Our target is an MmcQ/YjbR family DNA-binding protein from Porphyromonadaceae: MDIEQFRDFCLSLPHSSESMPFGEDLVVFKVVDRIFAILSLDEGEPRVSLKCSPDRVEELRARYDAVTPGYHLNKKYWNTVYLDRDLPLPLLRQLIRHSWNEASAKLTKRVRTSLALLPLEEAD

We start from this nanobody, numbered sequentially along its chain: EVQLLESGGGEVQPGGSLRLSCAASGFISRVLRQSWYRQAPGKQREWVSIILSDGSTKYAESVKGRFTISRDNAKNTLYLQMSSLRAEDTAVYYCARLVSEDDEDDNGDVSVYWGQGTLVTVKP

Backbone model:
Amino acid sequence: MDIEQFRDFCLSLPHSSESMPFGEDLVVFKVVDRIFAILSLDEGEPRVSLKCSPDRVEELRARYDAVTPGYHLNKKYWNTVYLDRDLPLPLLRQLIRHSWNEASAKLTKRVRTSLALLPLEEAD
Amino acid sequence: EVQLLESGGGEVQPGGSLRLSCAASGFISRVLRQSWYRQAPGKQREWVSIILSDGSTKYAESVKGRFTISRDNAKNTLYLQMSSLRAEDTAVYYCARLVSEDDEDDNGDVSVYWGQGTLVTVKP
Repeated sequence: MDIEQFRDFCLSLPHSSESMPFGEDLVVFKVVDRIFAILSLDEGEPRVSLKCSPDRVEELRARYDAVTPGYHLNKKYWNTVYLDRDLPLPLLRQLIRHSWNEASAKLTKRVRTSLALLPLEEAD
Repeated sequence: EVQLLESGGGEVQPGGSLRLSCAASGFISRVLRQSWYRQAPGKQREWVSIILSDGSTKYAESVKGRFTISRDNAKNTLYLQMSSLRAEDTAVYYCARLVSEDDEDDNGDVSVYWGQGTLVTVKP
């Protein structure tokens, strides 16, 4: 998945938006007001930080060279995924949806109900 | 709740200098990135400068060599030193922070906080 495909996929998710509050090298994706993805476009390898359940973080890092502990983030809840390394596209889409689900679960019940927000099916 | 309050704006003659401050209050988690933005009347908000957690800085081309971003971590305050001011620098200046919520109850969330803005007017 290239950078533009990644952006398009994130923005296709319900109530999702992008902004660049910290310059052109970092794109923040939110569901409503909760961040679910951070795209880094600096001089390093293209990478995205995604929320992940603590139950899954170590297995994903152990199985996939592309999946590393969250860069400058709480490593218990965030992975950093390198886009130019080998990772199956269906798994990357699953991880993006999983991150959206983790972030949207932190919205208030009132907000989720008023917007009819439901968890996404994570598998393709 | 984190609140950001900008100060130090005002009127100044062309070629003059101002120092903006952005003080943070409330519960403060780990600060990942801090930036300044500005919005001129009738225009979209534009990025001005960023300081990263490692202290490295970047500037928009329009302000390079004239503006300096800095911070005082002990005072929890971000600064923008502006010099050689021009009429086109007239804008409301906003600070922003990317903050890691390291509390386990927050599920490792990151948040963007914005200040209310401080007006800088450079006389024609």

All structures and binding effects here are computed rather than measured, and the predictions may be mistaken.

The first round makes two replacements in the binder's CDR3, D102Y and D109Y. D102 only grazes target N74, while D109 forms salt bridges with target R34 and K51 and rests against K106. The pair scores far below the starting design, which remains the current lead. No reliable pose emerges, so we have no new contacts to inspect. Losing the salt bridges or adding two large rings could be responsible.

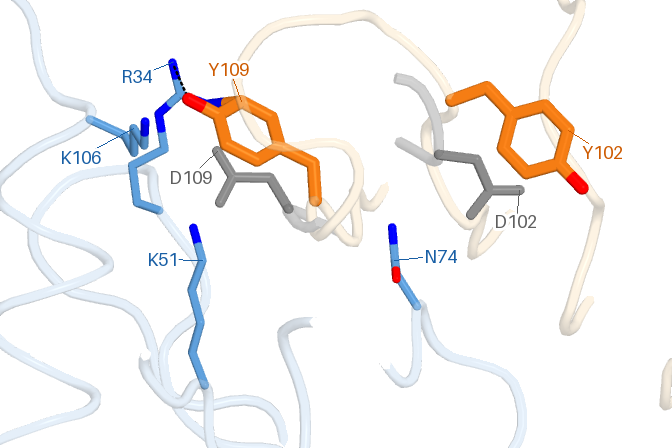
D102Y and D109Y with target R34, K51, N74 and K106, showing old side chains in gray, new ones in orange and the target's in blue. Dashes in these pictures mark polar contacts in a single prediction; some don't hold up in repeat predictions, and the text doesn't count them.

Next is L32I in CDR1, where the leucine brushes target H72 and L73. This scores level with the current lead and is set aside. The isoleucine settles against L73, and binder V110 picks up target I38, but that extra packing seems to count for little here.

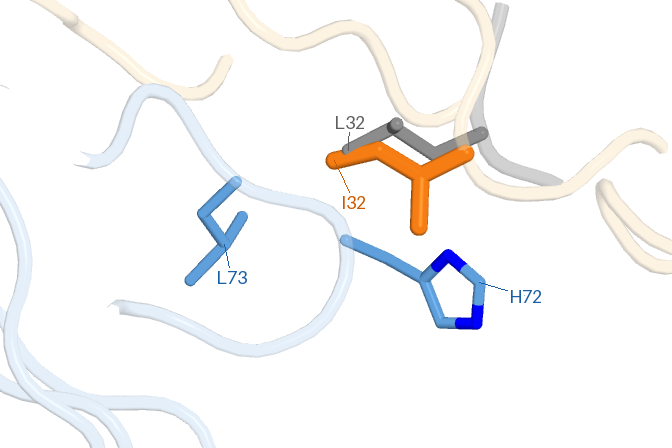
L32I beside target H72 and L73.

Now take D109Y alone, removing the aspartate that pairs with target R34 and K51. The design scores about the same, and we keep the aspartate. The tyrosine lies against target R34 and K106, so packing may make up for the lost charge pairs. The first round's drop therefore probably came from D102Y or from the combination.

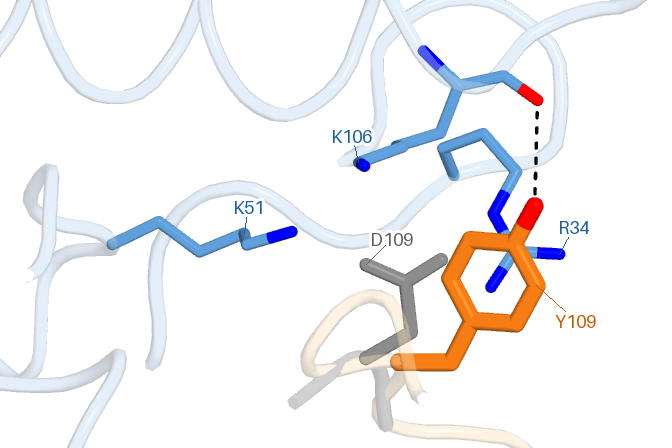
D109Y with target R34, K51 and K106.

The next round couples L32T with V112K. L32 sits at the edge of target H72 and L73, and V112, in CDR3, leans on target P21 and F22. The result scores far below the current lead, with no dependable pose. A charged lysine against that nonpolar pair is a plausible cause, though we cannot separate it from the threonine.

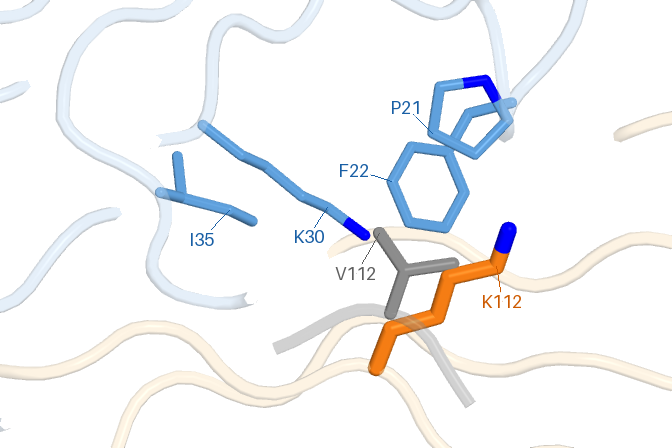
V112K with target P21, F22, K30 and I35.

What about R33Y? This CDR1 arginine lies against target F22 and L26 without forming a salt bridge. The tyrosine scores above it and gives us a new lead. It keeps both contacts and reaches target H72, while binder W47 gains contact with F22. An aromatic ring probably suits these largely nonpolar neighbours better than a flexible, charged chain.

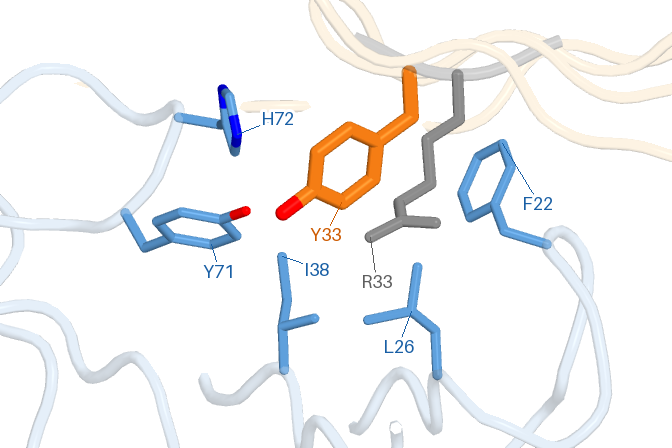
R33Y among target F22, L26, I38, Y71 and H72.

With Y33 in place, we combine L32I, next to target H72 and L73, with L98F in CDR3, where the leucine presses on target F22. This lands far below the current lead, and the binder cannot be placed with confidence. Since L32I was harmless earlier, suspicion falls on the phenylalanine, which may crowd the space around F22.

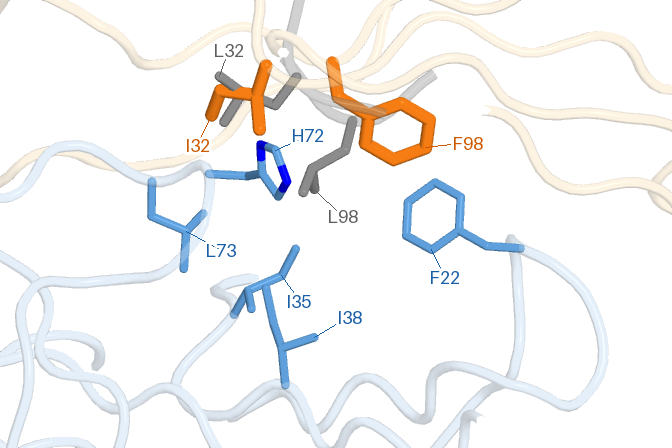
L98F and L32I with target F22, I35, I38, H72 and L73.

Two CDR3 replacements follow, S100E and D106N. S100 has no consistent partner, and D106 makes a backbone hydrogen bond to target Y77. Together they score above the current lead, and both are carried forward. E100 touches and hydrogen-bonds to target N74, while N106 holds no lasting contact. Binder Y33 also gains a hydrogen bond to the backbone of target Y71, and binder D105 a backbone bond to target K106. Glutamate's longer reach is an appealing explanation, but this round cannot divide the credit.

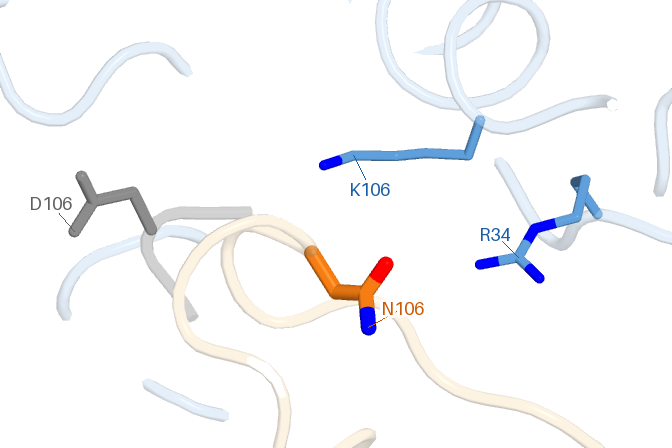
D106N near target R34 and K106, with the old binder laid onto the new pose.

Now consider Y33N. The tyrosine touches target F22, L26 and H72 and bonds to the backbone of Y71. Asparagine scores below it, so the tyrosine stays. Of those contacts only F22 survives, and binder L52 loses H72 as well. The smaller, polar side chain apparently cannot span this patch.

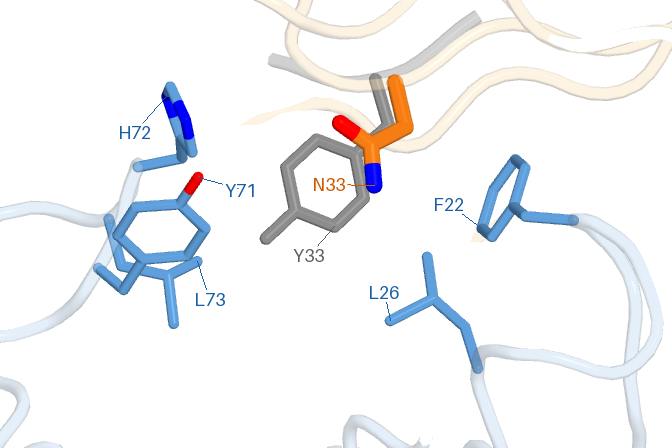
Y33N with target F22, L26, Y71, H72 and L73.

Over in CDR2, K58R replaces a lysine that forms salt bridges with target D42 and E43. The outcome is essentially a tie, and the lysine is retained. Arginine still pairs with D42, but gives up E43 and comes near the positive charge of target R47. Either basic residue seems able to serve D42.

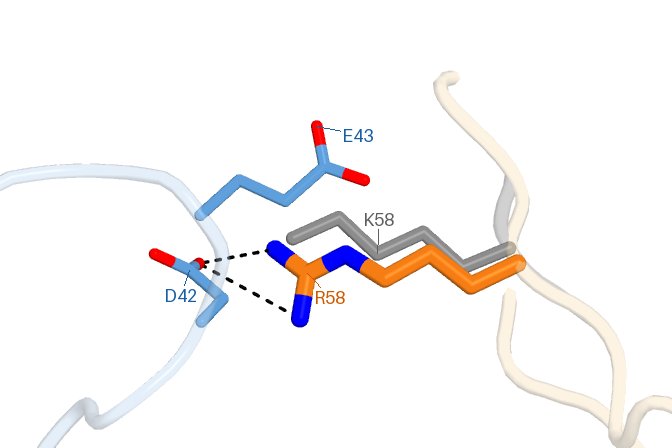
K58R facing target D42 and E43.

N106G removes a CDR3 side chain that has no regular contact with the target. It scores on a par with the current lead and is not kept. Glycine makes a backbone hydrogen bond to target Y77, but binder D105 loses its bond to target K106, and binder N107 comes away from Y77. The gain and losses may simply cancel.

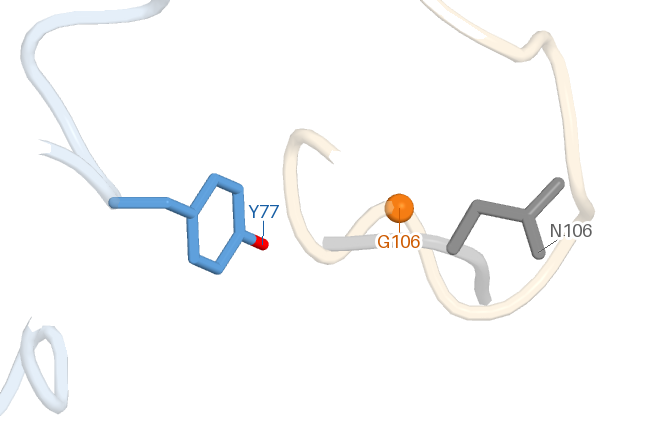
N106G and target Y77, with the old binder superimposed on the new pose.

Next door, D105L changes a residue whose backbone hydrogen-bonds to target K106. Again the design scores about even, and the lead is unchanged. Leucine makes the same bond, which presumably depends little on the side chain.

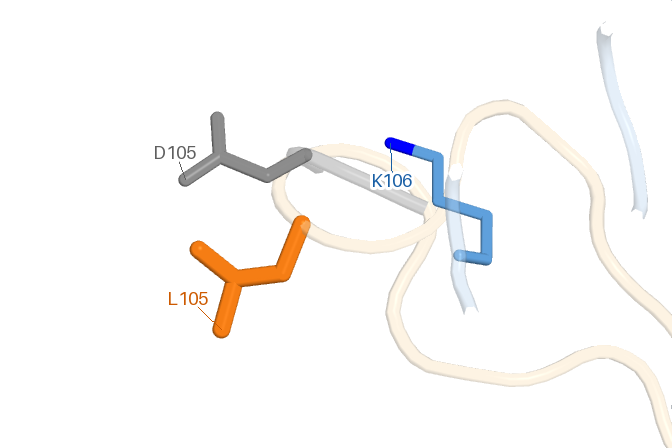
D105L beside target K106.

Then N106W puts a large aromatic group in place of that unengaged asparagine. It scores neither clearly above nor below the current lead, so N106 stays. The tryptophan does lie against target R34 and K106, but contact with such flexible, charged side chains may be worth little.

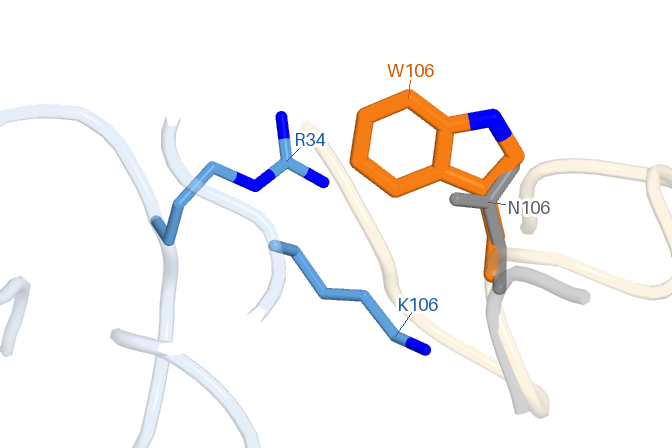
N106W with target R34 and K106.

Y33R restores the original arginine where tyrosine now meets target F22, L26, Y71 and H72. The reversal scores below the current lead. Arginine holds F22 and L26 but loses H72 and the bond to Y71, which supports the idea that reaching across the whole patch matters.

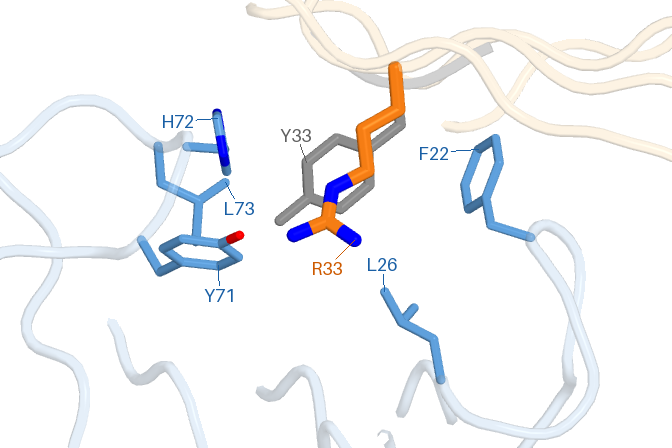
Y33R among target F22, L26, Y71, H72 and L73.

The following round pairs Y33F with D54S. Y33 has its ring contacts and its bond to target Y71, and D54, in CDR2, rests on target H72. The pair scores roughly level with the current lead, and neither replacement is adopted. Phenylalanine keeps F22, L26 and H72 without the hydrogen bond, S54 only skims H72, and binder L52 slips off it. Unless the two replacements offset each other, the ring is what counts at position 33, and the hydroxyl is dispensable.

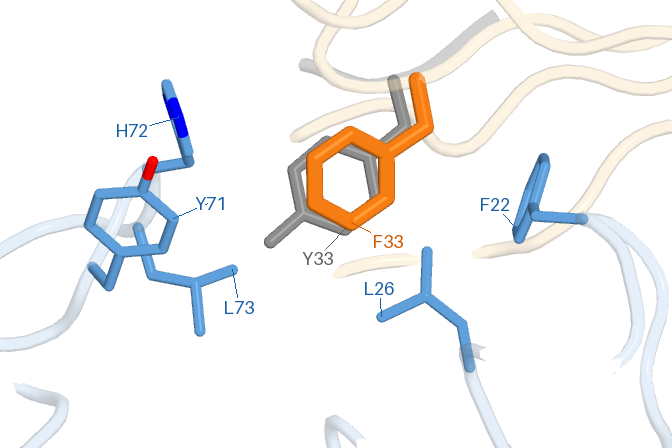
Y33F with target F22, L26, Y71, H72 and L73.

Now L52E, at the CDR2 leucine that sits against target H72. This scores above the current lead and takes its place. The glutamate hydrogen-bonds to H72, although binder Y33 loses its bond to target Y71. Histidine can donate a hydrogen bond to a carboxylate, so a polar partner probably suits this side of its ring better than leucine does.

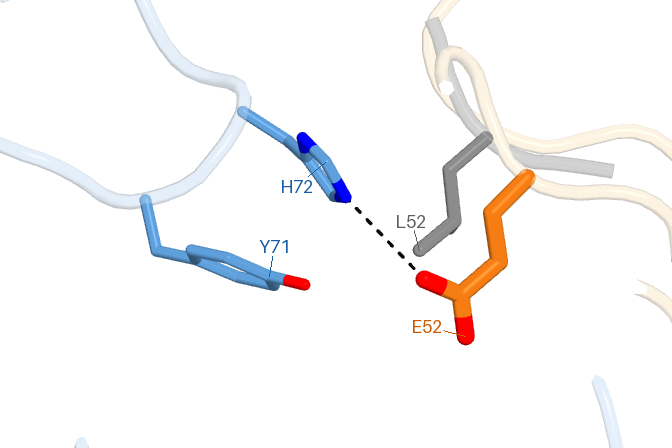
L52E beside target Y71 and H72.

V110L lengthens a CDR3 valine that nestles against target I35 and W78. It scores below the current lead, and we keep the valine. Leucine retains both contacts and adds target L73, and binder E100 gains packing against target N74, but binder Y33 loses H72. The added bulk may shift the target loop that carries H72 and L73, trading a useful contact for lesser ones.

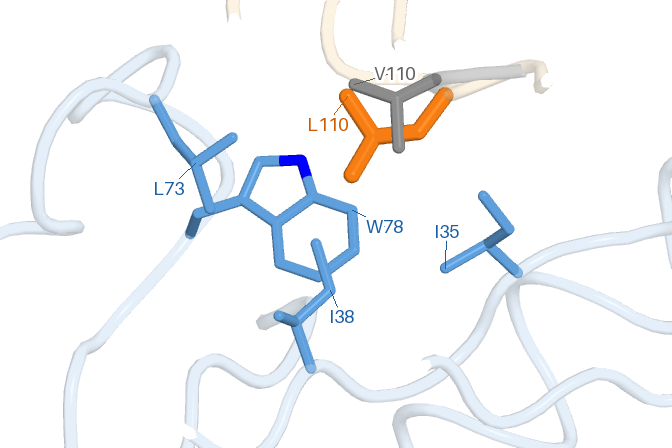
V110L among target I35, I38, L73 and W78.

We return to L32I, with the leucine still only brushing target H72 and L73. This time it scores above the current lead and is kept. Isoleucine touches those residues just as lightly, so the contacts do not explain the gain. The same replacement was neutral in the starting design, so its effect may depend on the changes made since.

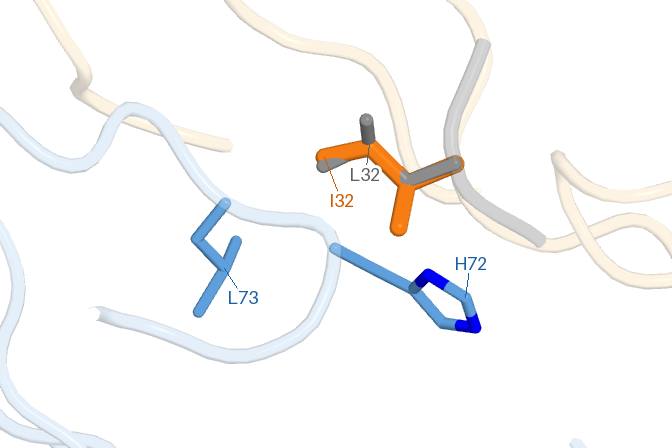
L32I with target H72 and L73.

That gives us the best design overall, carrying L32I, R33Y, L52E, S100E and D106N. It scores far above the start, and its interface is predicted with confidence: EVQLLESGGGEVQPGGSLRLSCAASGFISRVIYQSWYRQAPGKQREWVSIIESDGSTKYAESVKGRFTISRDNAKNTLYLQMSSLRAEDTAVYYCARLVEEDDEDNNGDVSVYWGQGTLVTVKP

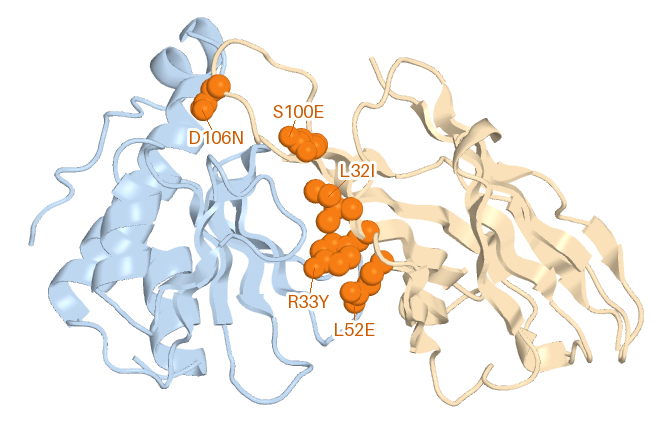
The final complex, with the target pale blue, the binder pale orange and the side chains that differ from the start as orange spheres.

So what does this target want from a binder? The predictions favor a snug, mostly nonpolar cradle for target P21 and F22, built from binder Y37, I50, L98, V112 and W114, with S35 and Y37 hydrogen-bonding to the target backbone. They favor an aromatic ring at binder position 33, spanning target F22, L26 and H72, and in the final setting an isoleucine at 32. They also favor polar partners along the H72 loop: glutamate at binder 52 for H72 and, less certainly, glutamate at 100 for N74. Against target I35 and W78, valine is the preferred fit at binder 110.

Binder positions 105, 106 and 109 tolerate quite different side chains, and 58 accepts lysine or arginine. The predictions argue against asparagine or arginine at 33 and leucine at 110. With the caution that each was seen only in a pair, they also argue against a lysine at 112 and large rings at 98 or 102.